Residue by residue: a nanobody against a Crp/Fnr family regulator

The target was a bacterial transcriptional regulator of the Crp/Fnr family, a group of proteins that typically switch genes on or off by binding DNA in response to cellular signals. The sequence used may be only one domain of the protein.

Target sequence: MTFSHTAPESETDETTRKLLFKLPLFNSFDVEELNTLARHMSYIQIDSGECIFKEGDRGNFMGFVVNGVLEVMKKSENGQNITIARITKGFSIGEMSLLDKSPRSATVVAIRPSLMVTLTNKGLDLLTQKHPALGVKLLHKIIRLMGFNMRRTSSRLADLTRDCNQ

The binder was a nanobody, a single antibody domain that recognizes its target mainly through three loops, CDR1, CDR2 and CDR3.

Starting nanobody: QVKLEESGGGLVQAGGSLRLSCAASGRTSSINEVGWFRQTPGKERELVAAIRTVFGATHYADSVKGRFTISRDNAKSTVYLQMNSLKPEDTAVYYCAALSVIRGETYWGPGTQVTVSS

In silico complex, binder last:
Amino acid sequence: MTFSHTAPESETDETTRKLLFKLPLFNSFDVEELNTLARHMSYIQIDSGECIFKEGDRGNFMGFVVNGVLEVMKKSENGQNITIARITKGFSIGEMSLLDKSPRSATVVAIRPSLMVTLTNKGLDLLTQKHPALGVKLLHKIIRLMGFNMRRTSSRLADLTRDCNQ
Amino acid sequence: QVKLEESGGGLVQAGGSLRLSCAASGRTSSINEVGWFRQTPGKERELVAAIRTVFGATHYADSVKGRFTISRDNAKSTVYLQMNSLKPEDTAVYYCAALSVIRGETYWGPGTQVTVSS
Repeated sequence: MTFSHTAPESETDETTRKLLFKLPLFNSFDVEELNTLARHMSYIQIDSGECIFKEGDRGNFMGFVVNGVLEVMKKSENGQNITIARITKGFSIGEMSLLDKSPRSATVVAIRPSLMVTLTNKGLDLLTQKHPALGVKLLHKIIRLMGFNMRRTSSRLADLTRDCNQ
Repeated sequence: QVKLEESGGGLVQAGGSLRLSCAASGRTSSINEVGWFRQTPGKERELVAAIRTVFGATHYADSVKGRFTISRDNAKSTVYLQMNSLKPEDTAVYYCAALSVIRGETYWGPGTQVTVSS
């Protein structure tokens, strides 16, 4: 949801396009595709210590990290927040809630000043309606990122389970 | 919780100028965009101008381009709408709105009346 995405502004589109250009996920998109993507996205600066979302929240956006460090935490059974990952440039947060509208699976906090490109569920819906081929291309990239994260998490879980069984 | 309070509205002759202010208080760090909307009776609110809090990118409705300027004073958490060359059709209640993508919320001020007489 954004006030200003209904009419393109050259400076706004160029800034978001340049931020996307810095991210490896978008290397396979040409300039016109990036311009189109940028019209359906936004960007935000997040101060160190700021909570981006909490476990259990209703989610309506994902973010691609352009700069900074985010910390991903979950509550343990005894109520303590446990750090499970750190997210840096080139990676993303919030993609599951965007795609299936599920509650946020973890709490995410910026531990350094961070800059993200954001994509809301409304922005994704409009993109796929107006530019279906480009929307599918973007979704394929997001799905590959999710797959990478799933394989990494599964390997980490196996390691932790082995350690605890000792 | 973000609270917005508009000021600077009033009565002005056509061709004149007004400057609206929108003061934001509360948890404003998550606000990524501030906009001015206007509404006449029996019609829905329409966006007039918006400014993003990061890098200051602006957007204007076609009906106000070249006459209105939105700006932001980061030191005071205040957003301004400078309205020049006012026309009777600019008469409306003007609302400040603040958008938080992180929270999925839009915050609204109570509105301020602008009346442009011929």

Residues are numbered sequentially along each chain, not by an antibody numbering scheme. Every structure and every gain, loss or tie described here was calculated by computer; none was measured, and whether any of these designs really binds is unknown.

In its modelled pose, the starting design gripped the target's N-terminal segment and an adjoining β-strand. Target F3 lay against a broad patch of the nanobody: E33 of CDR1, framework residues F37 and L47, A50 of CDR2, and A97, L99 and T106 of CDR3. E33 also hydrogen-bonded to the backbone of F3. In CDR2, R52 hydrogen-bonded to target S4 and lay against Y43, V54 rested on Y43, I44 and Q45, and F55 reached T15, Y43 and L115. Further along, N32 of CDR1 touched I44, while V101 and I102 of CDR3 met F61, with I102 also covering I44 and I52. Each mutant below was built on the best design so far, and its substitution was kept only if it ranked higher.

1. The first mutant carried T58R, near the end of CDR2, which exchanged a small polar side chain for a long, positively charged one. It ranked lower than the starting design, so T58 stayed. T58 had made no steady contact with the target, and the arginine could not be placed with confidence. The larger, charged side chain may have been hard to accommodate, but the contacts do not explain the loss.

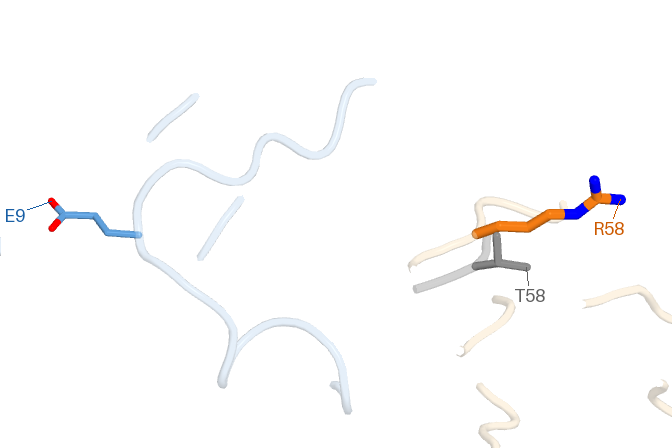
Close-up of T58R near target residue E9, with the old side chain in gray, the new one in orange and the target's residue in blue. The close-ups each come from a single predicted structure, whose polar contacts are dashed; the text follows the consensus of the predictions, so the two can differ.

2. The next substitution was A97F, at the base of CDR3, where a methyl group gave way to an aromatic ring. Predicted binding was greatly reduced, and A97 was retained. The alanine had sat directly against target F3, in the middle of the patch surrounding that ring. No reliable placement emerged for the phenylalanine. A likely reason is size: a residue already in contact with F3 has little room to grow.

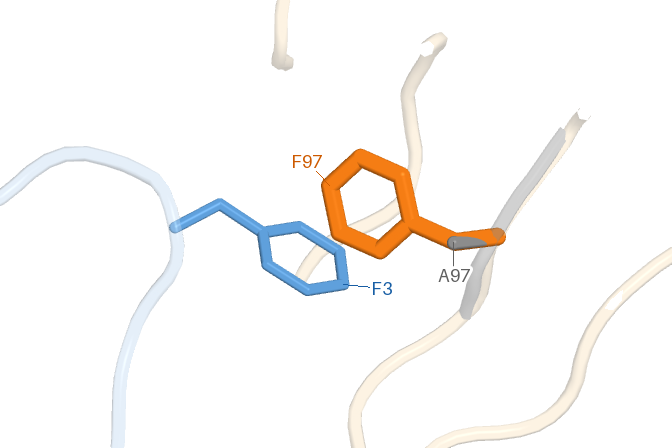
Close-up of A97F beside target residue F3, with the mutant laid onto the earlier design's pose.

3. In CDR1, N32L replaced a polar amide with a greasy side chain of similar size. The mutant was far inferior by the score, leaving N32 in place. The asparagine had rested on target I44, a contact that leucine might have been expected to suit, yet the leucine's position in the model was uncertain. Loss of the polar amide may have mattered, though the one contact seen beforehand does not show how.

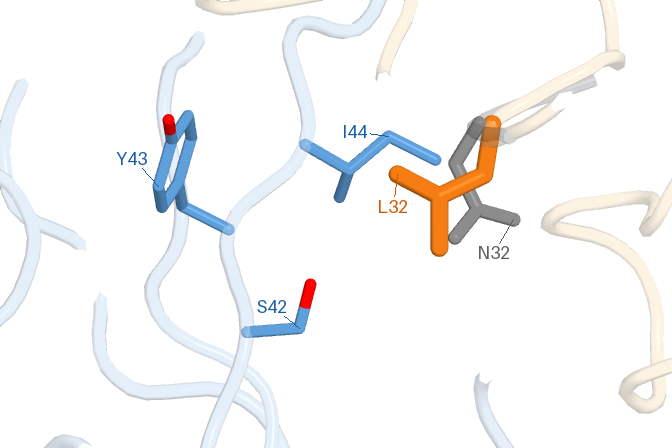
Close-up of N32L near target residues S42, Y43 and I44, with the mutant laid onto the earlier design's pose.

4. V54I, in the middle of CDR2, enlarged one branched hydrophobic side chain by a single carbon. Despite that small change, the mutant ranked far lower, and the best design so far kept its valine. V54 had covered target Y43, I44 and Q45 on the exposed strand. The model gave no dependable position for the isoleucine. Since the two side chains share the same greasy character, the extra bulk is the likelier problem.

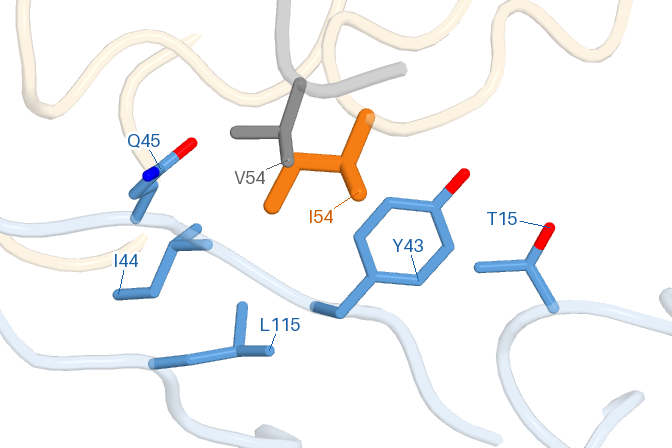
Close-up of V54I facing target residues Y43, I44 and Q45, with T15 and L115 nearby.

5. I102V made the opposite change in CDR3, trimming one carbon from a branched hydrophobic residue. Predicted binding was again much reduced, so I102 remained. The isoleucine had filled a greasy spot formed by target I44, I52 and F61. How the valine would sit there was left unresolved. Its smaller side chain probably covered this hydrophobic surface less fully.

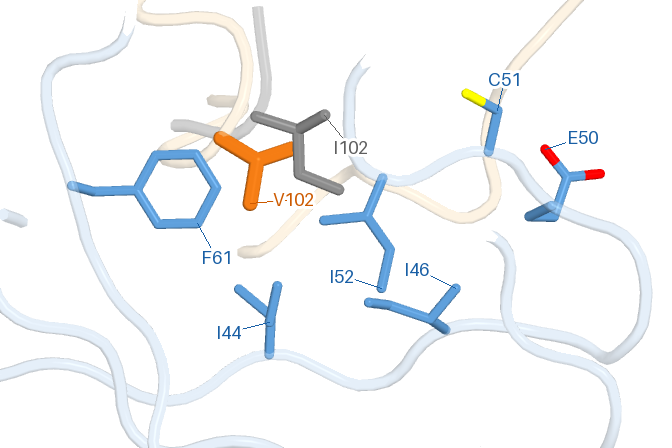
Close-up of I102V among target residues I44, I52 and F61, with I46, E50 and C51 also drawn.

6. With E33L in CDR1, a negatively charged side chain became a hydrophobic one. This mutant was inferior by a wide margin, and the glutamate stayed. E33 had done two jobs at target F3, lying against the residue and hydrogen-bonding to its backbone. Leucine cannot make that hydrogen bond through its side chain, which may account for the loss, although the mutant's own pose was too uncertain to show what replaced it.

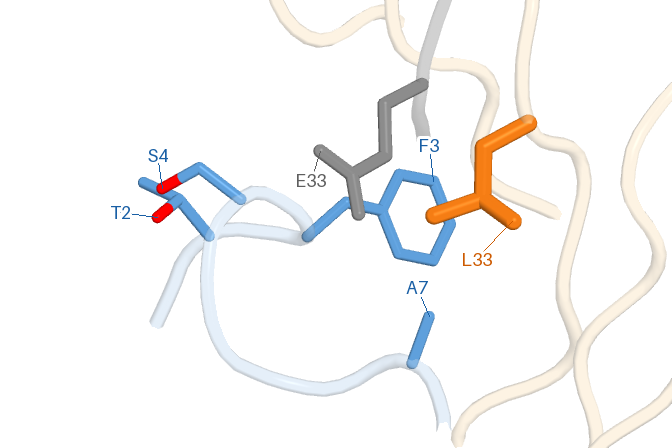
Close-up of E33L near target residues T2, F3, S4 and A7.

7. R52M, early in CDR2, swapped a long charged side chain for a flexible, uncharged one. It ranked higher than the starting design and became the best design so far. R52 had hydrogen-bonded to target S4 and rested on Y43. M52 gave up that hydrogen bond, kept Y43 and added contact with T12. Elsewhere in CDR2, A57 now touched target E11, and T58 hydrogen-bonded to E11 through both its backbone and its side chain. The uncharged methionine probably suited this surface better, with the new E11 contacts adding to the predicted gain.

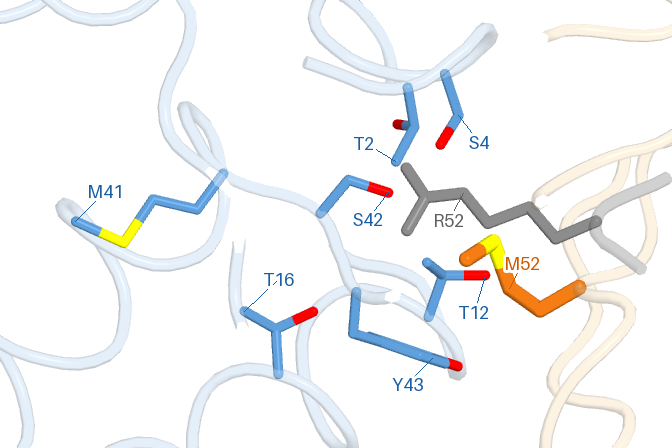
Close-up of R52M near target residues S4, T12 and Y43, with T2, T16, M41 and S42 also drawn.

8. On this new background came G104D, in CDR3, which gave a residue with no side chain a short, negatively charged one. Predicted binding was essentially unchanged, so the substitution was not carried forward. G104 had made only marginal contact with target N60, whereas D104 lay firmly against it. In the same model, however, A50 lost its contact with F3. The gain and the loss may simply have offset each other.

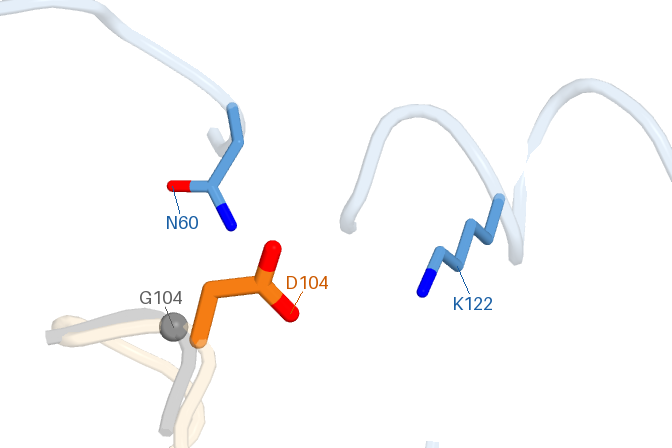
Close-up of G104D near target residues N60 and K122.

9. A57Y brought a large aromatic ring to a CDR2 position occupied by a methyl group. The mutant ranked far lower, and A57 was kept. In the best design so far, that alanine sat against E11 and T12 on the target's N-terminal helix. The tyrosine could not be modelled there convincingly. Its much greater size probably made it a poor fit for a place where the two surfaces already touched.

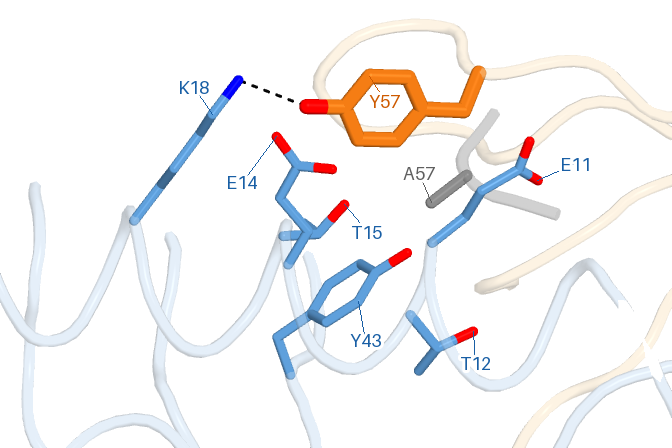
Close-up of A57Y near target residues E11 and T12, with E14, T15, K18 and Y43 also drawn.

10. E33I returned to CDR1, again putting a hydrophobic side chain in place of the glutamate, this time a branched one. By the score it was far inferior, and E33 held its place. The glutamate now touched both T2 and F3 of the target while still hydrogen-bonding to the F3 backbone. Isoleucine, like leucine, has no polar group with which to keep that bond, and its pose was similarly unsettled.

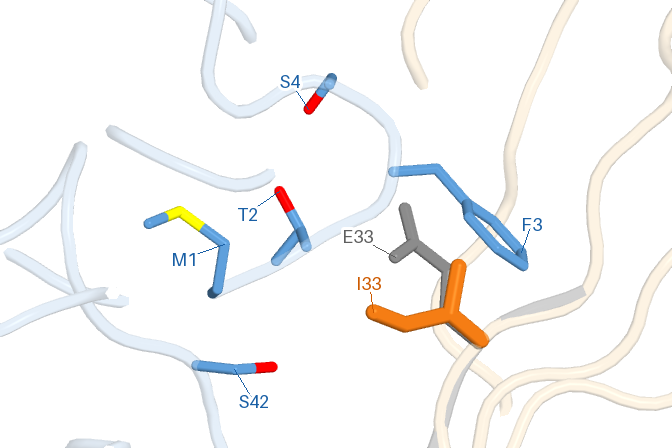
Close-up of E33I near target residues T2 and F3, with M1, S4 and S42 also drawn and the mutant laid onto the earlier design's pose.

11. G104I revisited the CDR3 glycine, this time adding a bulky, branched hydrophobic side chain. Predicted binding fell sharply, and the glycine stayed. G104 had only grazed target N60, and no trustworthy arrangement was found for the isoleucine. Aspartate had been tolerated at the same position, so the trouble may lie in placing a greasy, bulkier group beside a polar asparagine.

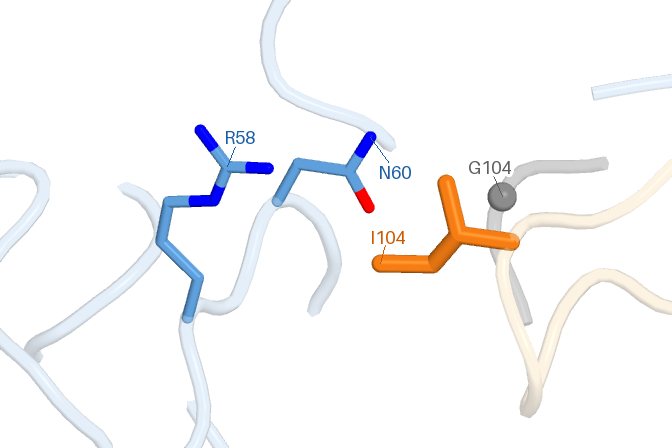
Close-up of G104I near target residues R58 and N60.

12. E33K kept a charged side chain at the CDR1 position but reversed its sign. The mutant ranked far lower than the best design so far, which was left unaltered. As before, E33 had contacted T2 and F3 and hydrogen-bonded to the F3 backbone. The lysine had no clear resting place in the model. Lysine is polar and can form hydrogen bonds, so polarity alone seems not to be enough here; the negative charge itself may matter.

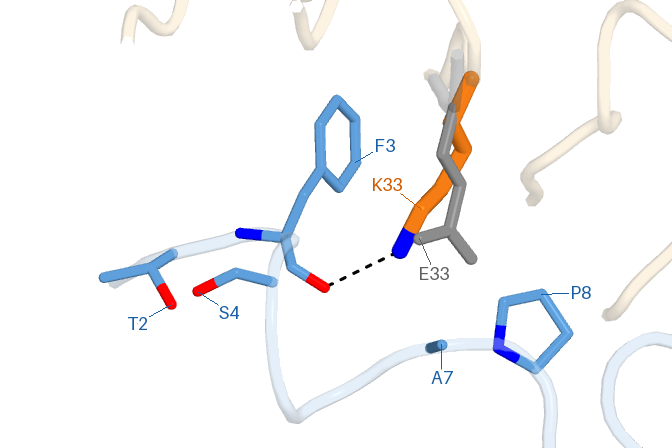
Close-up of E33K near target residues T2, F3, S4, A7 and P8.

13. A57S made a much gentler change in CDR2, adding a single hydroxyl group to the alanine. Even so, the mutant was inferior by the score, and A57 was retained. S57 preserved the contacts with target E11 and T12 and gained hydrogen bonds to T15 and Y43. Over in CDR3, though, R103 lost its hydrogen bonds to the backbones of C51 and I52. That loss may have outweighed the local gain.

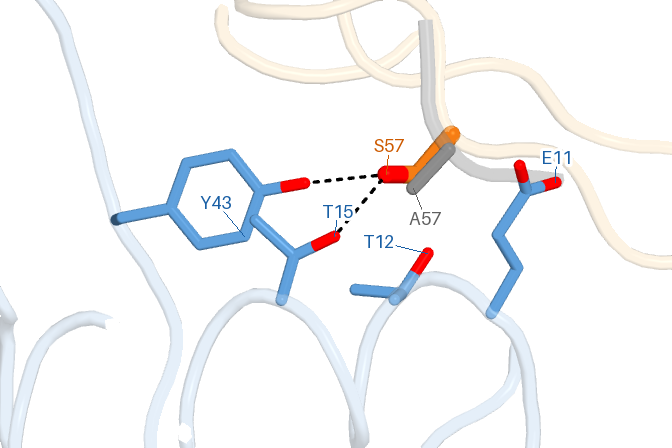
Close-up of A57S near target residues E11, T12, T15 and Y43.

14. L99G removed an entire hydrophobic side chain from CDR3. The mutant ranked far higher and became the best design so far. L99 had lain against target T2 and F3; G99 only skimmed F3. Other contacts were redistributed: H59 met target H5 and V101 reached I44, while V54 let go of I44 and T106 of F3. Perhaps removing the bulky leucine allowed the loop to settle more favorably, but the contacts alone do not account for so large a predicted gain.

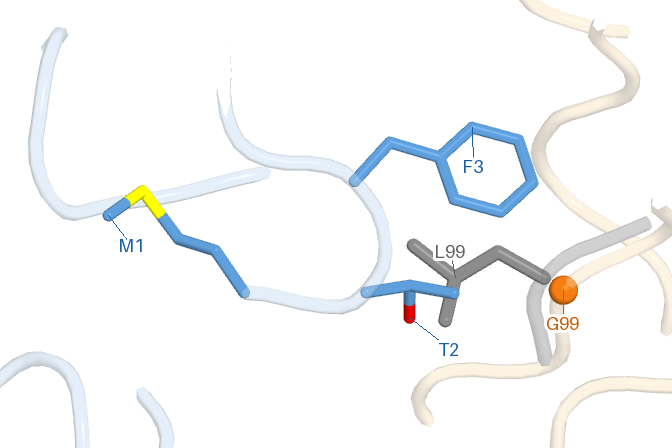
Close-up of L99G near target residues M1, T2 and F3.

15. E33R tested the CDR1 glutamate once more, replacing it with a larger, positively charged side chain. Predicted binding was heavily reduced, and E33 stayed. In this background, the glutamate touched F3 but no longer showed the hydrogen bond to its backbone, so losing that bond cannot be the explanation here. The arginine's placement was not reliable. Reversed charge remains a plausible reason, as it was for lysine.

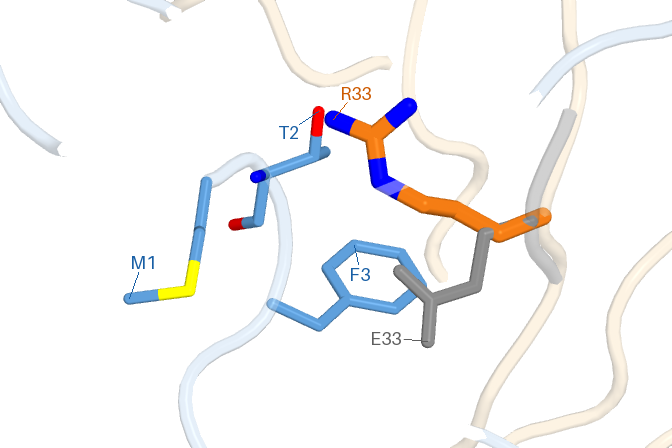
Close-up of E33R near target residues M1, T2 and F3, with the mutant laid onto the earlier design's pose.

16. S30Q, also in CDR1, exchanged a short polar side chain for a longer one. The mutant ranked level with the best design so far, and S30 was kept. The serine had made only slight contact with target I44. Q30 reached farther, hydrogen-bonding to the side chain of E50 and the backbone of C51. At the same time, R103 lost its hydrogen bonds to the backbones of C51 and I52, so one set of polar contacts may have stood in for another.

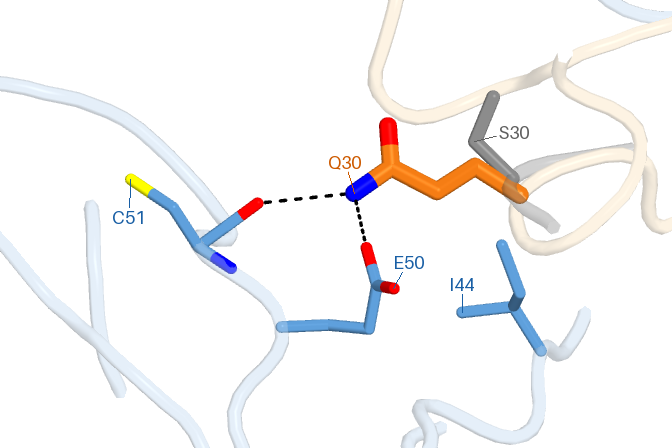
Close-up of S30Q near target residues I44, E50 and C51.

17. V101Q placed a polar amide at a hydrophobic position in CDR3. It was far inferior by the score, and V101 remained. Q101 still lay against target I44 and T118 and even hydrogen-bonded to T118, while R103 formed a salt bridge with E50. Against this, N32 lost its hydrogen bonds to S42 and the backbone of Y43, and I102 lost contact with I44. The polar side chain probably suited this greasy spot poorly, and its new bonds did not make up the difference.

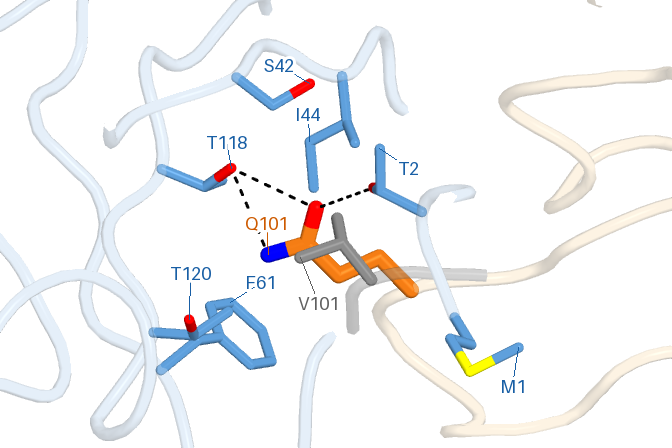
Close-up of V101Q near target residues I44 and T118, with M1, T2, S42, F61 and T120 also drawn.

The overall best was therefore the fourteenth mutant, which combined R52M and L99G and ranked far higher than the starting design.

Final nanobody: QVKLEESGGGLVQAGGSLRLSCAASGRTSSINEVGWFRQTPGKERELVAAIMTVFGATHYADSVKGRFTISRDNAKSTVYLQMNSLKPEDTAVYYCAAGSVIRGETYWGPGTQVTVSS

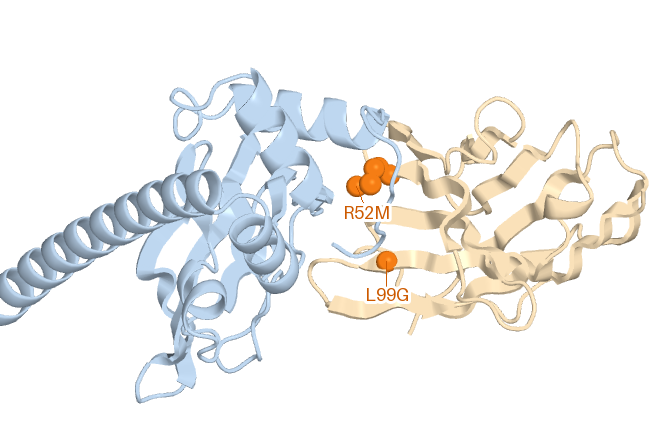
The whole final complex, with the target in pale blue, the binder in pale orange and the side chains that differ from the start shown as orange spheres.

What this target wants, as far as the predictions go, is a close hydrophobic fit framed by a few well-placed polar contacts. Around target F3, they favor a small residue at 97 and a glutamate at 33. Leucine, isoleucine, lysine and arginine all fared far worse at 33, so a negative charge seems important there, even though the final model shows E33 touching F3 without a hydrogen bond.

Along the target's strand, the predictions favor valine at 54, against Y43 and Q45, and isoleucine at 102, against I44, I52 and F61. A change of one carbon was costly at either position. Valine at 101 suits I44 and T118 better than glutamine does. N32 is worth keeping: in the final model it hydrogen-bonds to S42 and the backbone of Y43, and leucine was a poor substitute.

Facing the N-terminal helix, uncharged methionine is favored over arginine at 52, and alanine at 57 over either serine or tyrosine. T58, which hydrogen-bonds to E11 in the final model, is better left alone than changed to arginine, though that change was tried only before those bonds appeared.

In CDR3, glycine is strongly favored over leucine at 99, for reasons the contacts leave partly open. Position 104 tolerates aspartate but not isoleucine, and glutamine at 30 brings no predicted advantage. The main things to avoid are extra bulk where the surfaces already meet, positive charge at 33, and new hydrogen bonds bought at the expense of existing contacts.